Interviewer: The target is 50S ribosomal protein L18 from Hyphomicrobiaceae: MNDPGFPMADTHTSATERLREITVNGRATRTTAATLAGLVVEQGFAEGRVATAVNGDFVAERARAAARLRDGDNVEILSVRQGG

The starting nanobody, numbered sequentially along its chain, is: EVQLVESGGGLVKPGGSLRLSCAASGFTISTYLTAWFRQAPGKEREFVSAIFLSGSTEYADSVKGRFTISRDNAKNSLYLQMNSLRAEDTAVYYCARMGPGRRGLPGDTYDYWGQGTLVTVSS

The two are predicted to dock like this:
Amino acid sequence: MNDPGFPMADTHTSATERLREITVNGRATRTTAATLAGLVVEQGFAEGRVATAVNGDFVAERARAAARLRDGDNVEILSVRQGG
Amino acid sequence: EVQLVESGGGLVKPGGSLRLSCAASGFTISTYLTAWFRQAPGKEREFVSAIFLSGSTEYADSVKGRFTISRDNAKNSLYLQMNSLRAEDTAVYYCARMGPGRRGLPGDTYDYWGQGTLVTVSS
Repeated sequence: MNDPGFPMADTHTSATERLREITVNGRATRTTAATLAGLVVEQGFAEGRVATAVNGDFVAERARAAARLRDGDNVEILSVRQGG
Repeated sequence: EVQLVESGGGLVKPGGSLRLSCAASGFTISTYLTAWFRQAPGKEREFVSAIFLSGSTEYADSVKGRFTISRDNAKNSLYLQMNSLRAEDTAVYYCARMGPGRRGLPGDTYDYWGQGTLVTVSS
């Protein structure tokens, strides 16, 4: 009567982080990056060659890893080198 | 059509001042990050200054304290006030608009450039 072969249900939904809805340089952007440092890399910038601001406040490179992104954040990432 | 037109370049003695203008058309300047770059003869184009959407500003170390970027939204224009000019400031100056960003590709993040205005600092 017992059927030990019942297929394993998938354990749960993947651990994929939920998308955040932010703006980057004035444009709507969806991202799974949790921090400003991660967003800079995701957006294709060289981390040491950008200036960044969140909601109008400058965030220095050393502080980006601790700067967590939230829905509705307005992020600006400026390249300070050409070609890069 | 997006256009950026620089003006205000010229010949000036060391220690002098110039004000560059960049008239934007085809887009609203306050909705894009915009910047000044310069290219001296025989050199790669280099960053000078930018203004964020918030109005915050950024400068290359070589020009901090001497140059001031500003934006006049009513005139749809970007400006660069250059004071205490030095011979090494001699270059063609370009204004540029930052594009929307393109994931994962190295390269120019600025999608439109002006034709440039020449600044010569010489005795």

Designer: Every structure and effect on binding described here comes from a prediction model, not a laboratory test.

Interviewer: How does T109A look for binding?

Designer: Promising: predicted binding improves, and this variant becomes the incumbent. Thr109, in the binder's CDR3, has no consistent contact with the target, whereas alanine just grazes the target's Ser79. The smaller side chain may let the loop settle closer, though so light a contact is a thin explanation.

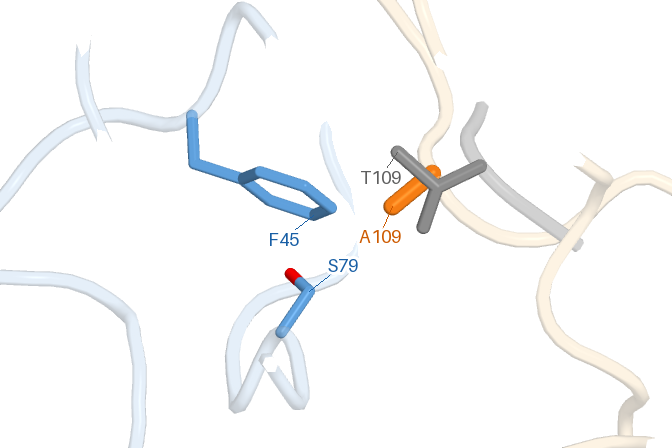
T109A beside target Phe45 and Ser79, with the old side chain gray, the new one orange and target residues blue. Dashes in these pictures mark polar contacts in a single prediction; the text follows the consensus of the predictions, so the two can differ.

Interviewer: Does L53Y compromise recognition of the target?

Designer: Yes, predicted recognition is severely compromised. Leu53 in CDR2 rests against the target's Asn25 and Glu76, and its backbone hydrogen bonds to Glu76. With tyrosine, no reliable binding arrangement emerges. The ring is probably too bulky for the space leucine fills.

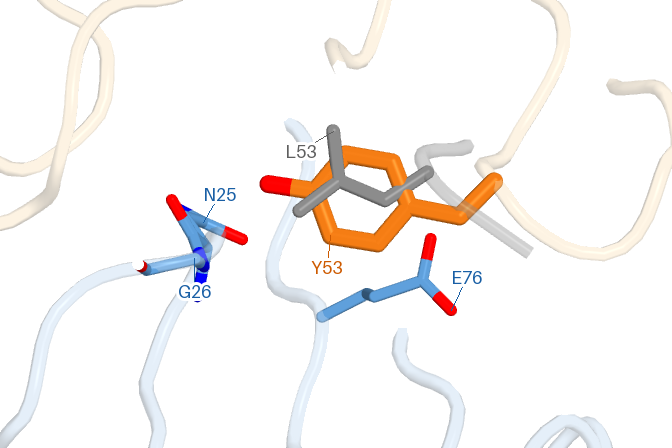
L53Y with target Asn25, Gly26 and Glu76.

Interviewer: Give me a call on L53V: keep, cut, or indifferent?

Designer: Cut; modelled binding worsens. Valine retains the backbone hydrogen bond to the target's Glu76 but loses the packing against it and Asn25. The binder's Leu33 also loses contact with Asn25. Hydrophobicity alone seems insufficient without leucine's reach.

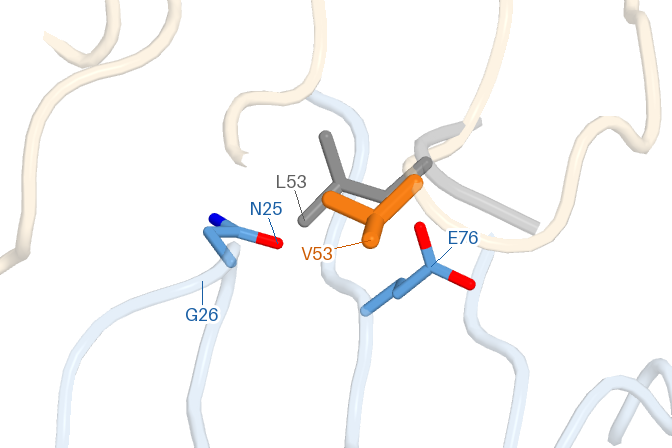
L53V with target Asn25, Gly26 and Glu76.

Interviewer: State whether T57Y is favourable or unfavourable for binding.

Designer: Unfavourable, by the prediction. Neither threonine nor tyrosine at this CDR2 position keeps up any contact with the target, so the contacts do not explain the decline.

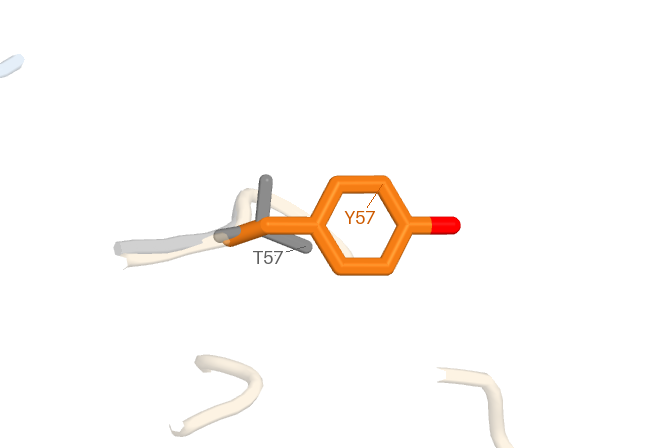
T57Y, with no target residue close enough to draw.

Interviewer: What does L53K do to the binder's affinity for the target?

Designer: It sharply lowers predicted affinity. Leucine's contacts with the target's Asn25 and Glu76 give way to a complex too uncertain to interpret. Lysine might seem a natural partner for glutamate, but burying a charge is costly, and this spot appears to prefer nonpolar packing.

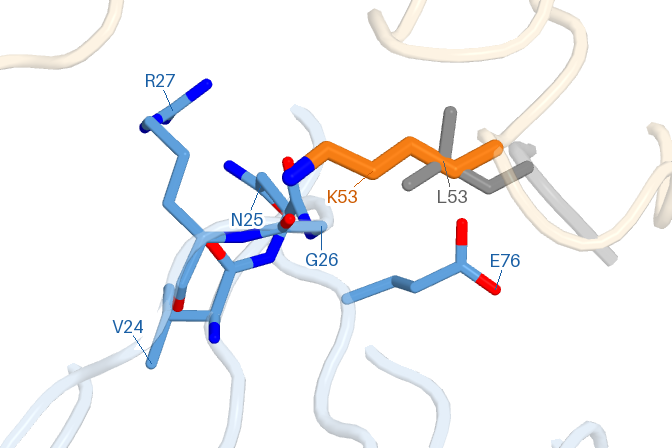
L53K laid onto the earlier design's pose, near target Asn25, Arg27 and Glu76.

Interviewer: How does Y32I look for binding?

Designer: Very poor; computed binding deteriorates greatly. Tyr32 in CDR1 has no lasting target contact, yet the isoleucine variant cannot be placed with confidence. The ring may support the shape of the binding loops, but the interface contacts offer no direct explanation.

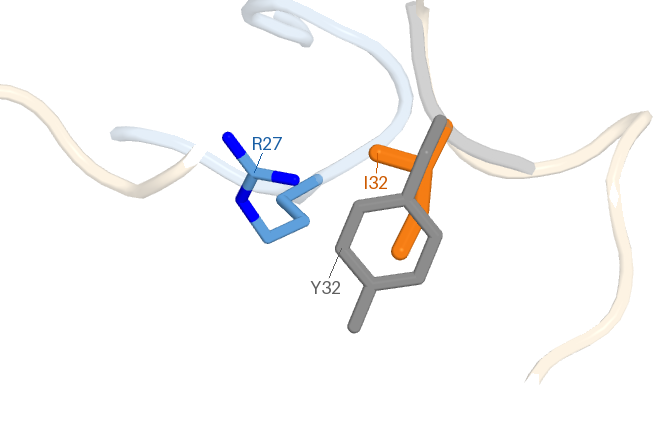
Y32I laid onto the earlier design's pose, near target Arg27.

Interviewer: Does M98S compromise recognition of the target?

Designer: Yes, recognition is predicted to suffer badly. Met98 in CDR3 lies against the target's Phe45, Leu78 and Ser79, and with serine there is no dependable pose. A short, polar side chain presumably cannot cover that largely hydrophobic patch.

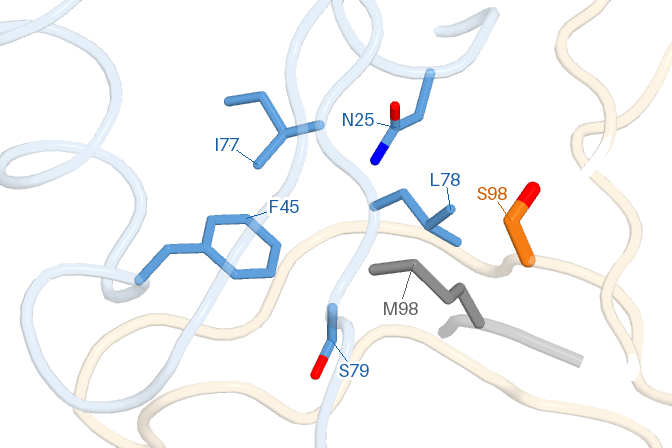
M98S with target Phe45, Leu78 and Ser79.

Interviewer: Your call on D108F: keep, cut, or indifferent?

Designer: Cut; expected binding is far worse. Asp108 in CDR3 only brushes the target's Gln82 and Gly83, but phenylalanine leaves the binder's placement unresolved. Trading a small charged group for a large ring could crowd the target's tail or reshape the binder's loop.

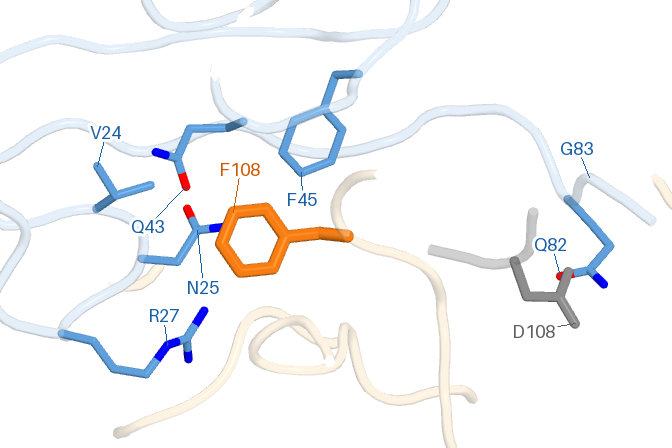
D108F laid onto the earlier design's pose, with target residues including Phe45, Gln82 and Gly83.

Interviewer: Is F52W favourable or unfavourable for binding?

Designer: Unfavourable in the model. Phe52 in CDR2 sits on the target's strands at Ala51, Ala53, Glu76 and Leu78. Tryptophan keeps those partners and adds the target's Thr52. However, the binder's Ser54 loses its backbone hydrogen bond to Glu76, and the binder's Glu58 comes off Ala51. The larger ring seems to fit at its neighbours' expense.

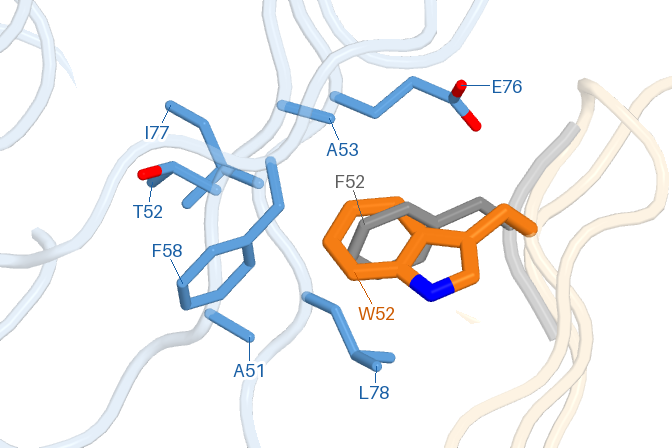
F52W with target Ala51, Thr52, Ala53, Glu76 and Leu78.

Interviewer: What does M98I do to affinity?

Designer: It lowers computed affinity steeply. Where methionine spans the target's Phe45, Leu78 and Ser79, isoleucine yields no trustworthy complex. Both are hydrophobic, so shape is the likely issue: isoleucine is shorter and branches near the backbone, while methionine can extend and bend.

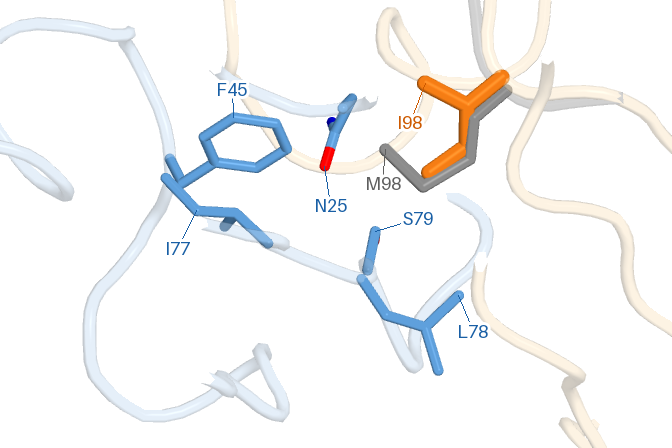
M98I laid onto the earlier design's pose, near target Phe45, Leu78 and Ser79.

Interviewer: How does R103G look for binding?

Designer: Very promising: predicted binding improves greatly, and R103G joins T109A in the incumbent. Arg103 in CDR3 has no stable partner on the target, whereas Gly103 forms a backbone-to-backbone hydrogen bond with Gln43, in a target helix. Glycine allows backbone angles that other residues resist, which may let the loop turn to make that bond.

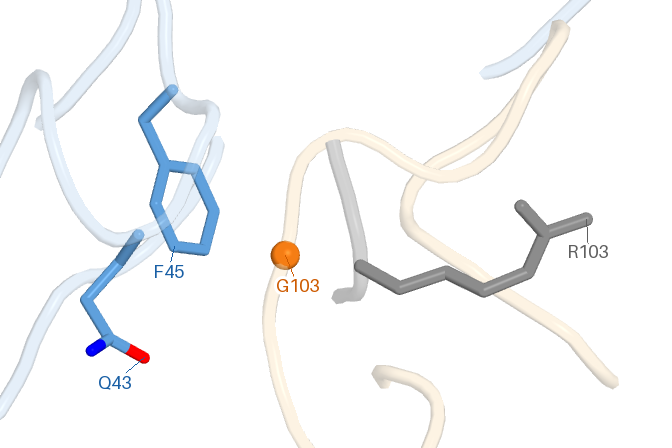
R103G with the old binder laid onto the new pose, near target Gln43 and Phe45.

Interviewer: Does E58Y compromise recognition of the target?

Designer: No, modelled recognition improves, and the incumbent takes on this substitution too. The binder's Glu58, in CDR2, lies against the target's Ala51 and Leu78. Tyrosine keeps both and also reaches the target's Phe58 and Val80. An aromatic ring plausibly suits this nonpolar surface better than a carboxylate does.

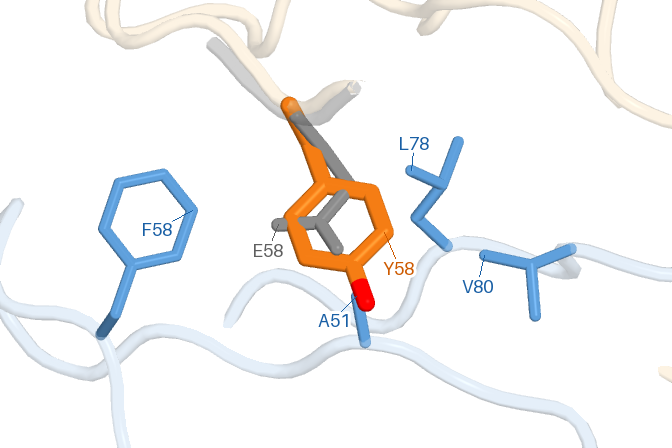
E58Y with target Ala51, Phe58, Leu78 and Val80.

Interviewer: Keep, cut, or indifferent on P106L?

Designer: Cut; predicted binding worsens greatly. Neither proline nor leucine at this CDR3 position steadily touches the target, yet over in CDR2, Leu53 loses its packing against the target's Asn25 and Glu76. Proline restricts the backbone, so replacing it may alter the loop and shift how the binder sits.

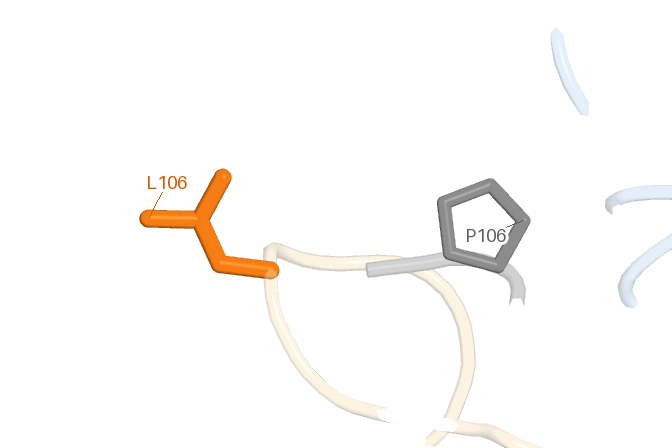
P106L with the old binder laid onto the new pose and no target residue close enough to draw.

Interviewer: State whether L33Y is favourable or unfavourable for binding.

Designer: Strongly unfavourable, as computed. Leu33 in CDR1 nestles against the target's Asn25 and Leu78. Tyrosine keeps these contacts, adds packing with the target's Glu76 and hydrogen bonds to Asn25 and Glu76, while the binder's Phe52 picks up the target's Thr52. But the binder's Phe47 comes away from Leu78, and its Leu53 no longer packs against Asn25 or Glu76. The new bonds apparently cannot repay the disturbed packing.

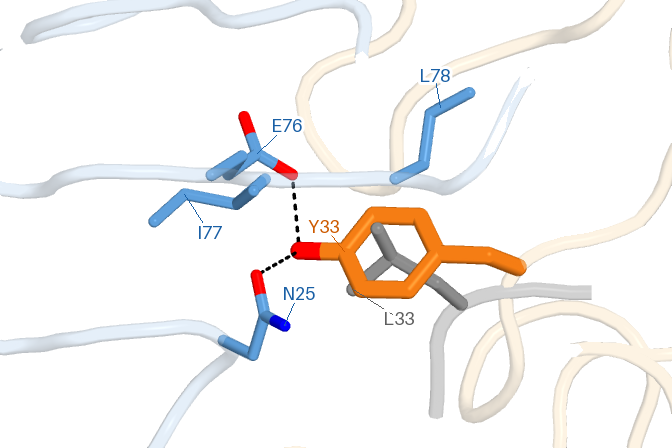
L33Y with target Asn25, Glu76, Ile77 and Leu78.

Interviewer: What does P106A do to the binder's affinity?

Designer: It lowers expected affinity, though less than leucine does. Alanine, like proline, makes no persistent target contact here, so the interface gives no direct reason. The result fits a role for proline in shaping CDR3, with a small replacement being less disruptive.

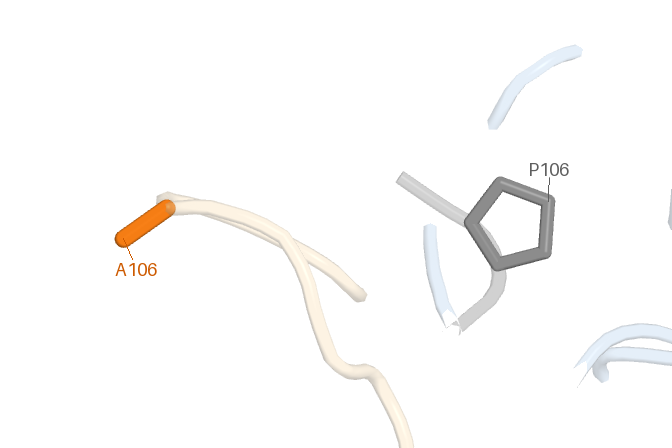
P106A with the old binder laid onto the new pose and no target residue close enough to draw.

Interviewer: How does P106H look for binding?

Designer: Very poor; modelled binding deteriorates sharply. Pro106 has no regular target contact to lose, yet with histidine the binder finds no convincing position. Removing the backbone restraint while adding bulk may again distort the loop.

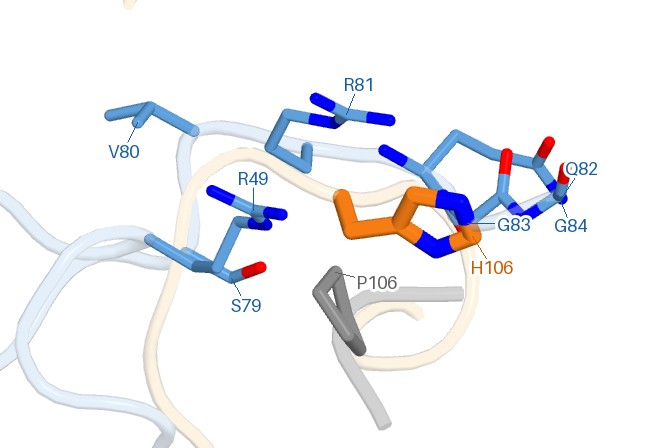
P106H laid onto the earlier design's pose, near target Arg49 and Ser79 through Gly84.

Interviewer: With Gly103 and Tyr58 now in the binder, does M98S compromise recognition?

Designer: Yes, predicted recognition is again severely compromised. This time there is a pose to read: serine gives up methionine's contacts with the target's Phe45, Leu78 and Ser79 and merely skims Asn25. The binder's Phe52 also loses the target's Ala51. The gains elsewhere do not appear to replace methionine's packing.

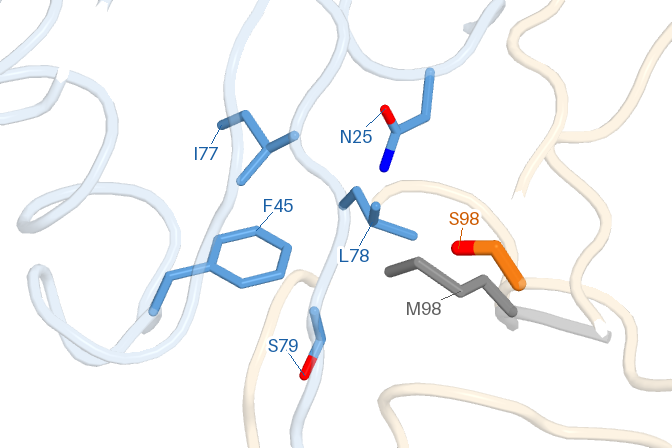
M98S with target Asn25, Phe45, Leu78 and Ser79.

Interviewer: Which design comes out best overall?

Designer: The incumbent carrying T109A, R103G and E58Y, which is predicted to bind far better than the start and has a confidently modelled interface. Its sequence is: EVQLVESGGGLVKPGGSLRLSCAASGFTISTYLTAWFRQAPGKEREFVSAIFLSGSTYYADSVKGRFTISRDNAKNSLYLQMNSLRAEDTAVYYCARMGPGRGGLPGDAYDYWGQGTLVTVSS

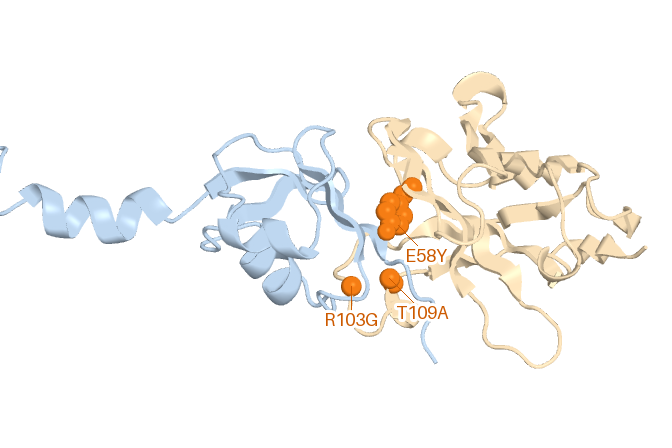
The whole final complex, with the target pale blue, the binder pale orange and the side chains that differ from the start as orange spheres.

Interviewer: What does this target want from a binder?

Designer: The predictions favour a closely fitted hydrophobic surface around the target's Leu78, supplied by the binder's Leu33, Phe47, Ala50, Phe52, Tyr58 and Met98. They prefer leucine at binder positions 33 and 53, phenylalanine over tryptophan at 52, a long, flexible methionine at 98, and an aromatic ring at 58 that reaches the target's Phe58 and Val80.

Hydrogen bonds surround that core. The binder's Leu53 and Ser54 engage the target's Glu76, and its Tyr110 engages the backbone of the target's Ser79. The framework contributes too, with Phe37, Arg45 and Trp113 gathered against the target's Gln82. In CDR3, the predictions favour alanine at 109, proline at 106 and glycine at 103. The Gly103 hydrogen bond is not a steady feature of the final model, where the binder's Arg102 lies against the target's Gln43 and its Pro100 against the target's Arg27, so glycine's benefit may lie mainly in loop shape.

The predictions argue against shortening the binder's Leu53 or Met98, putting lysine at 53, or forcing larger rings into 33, 52 or 53, since added contacts can come with losses nearby. They also favour retaining the binder's Tyr32, Thr57, Pro106 and Asp108 over the replacements tried: a residue with little or no target contact is not necessarily free to change.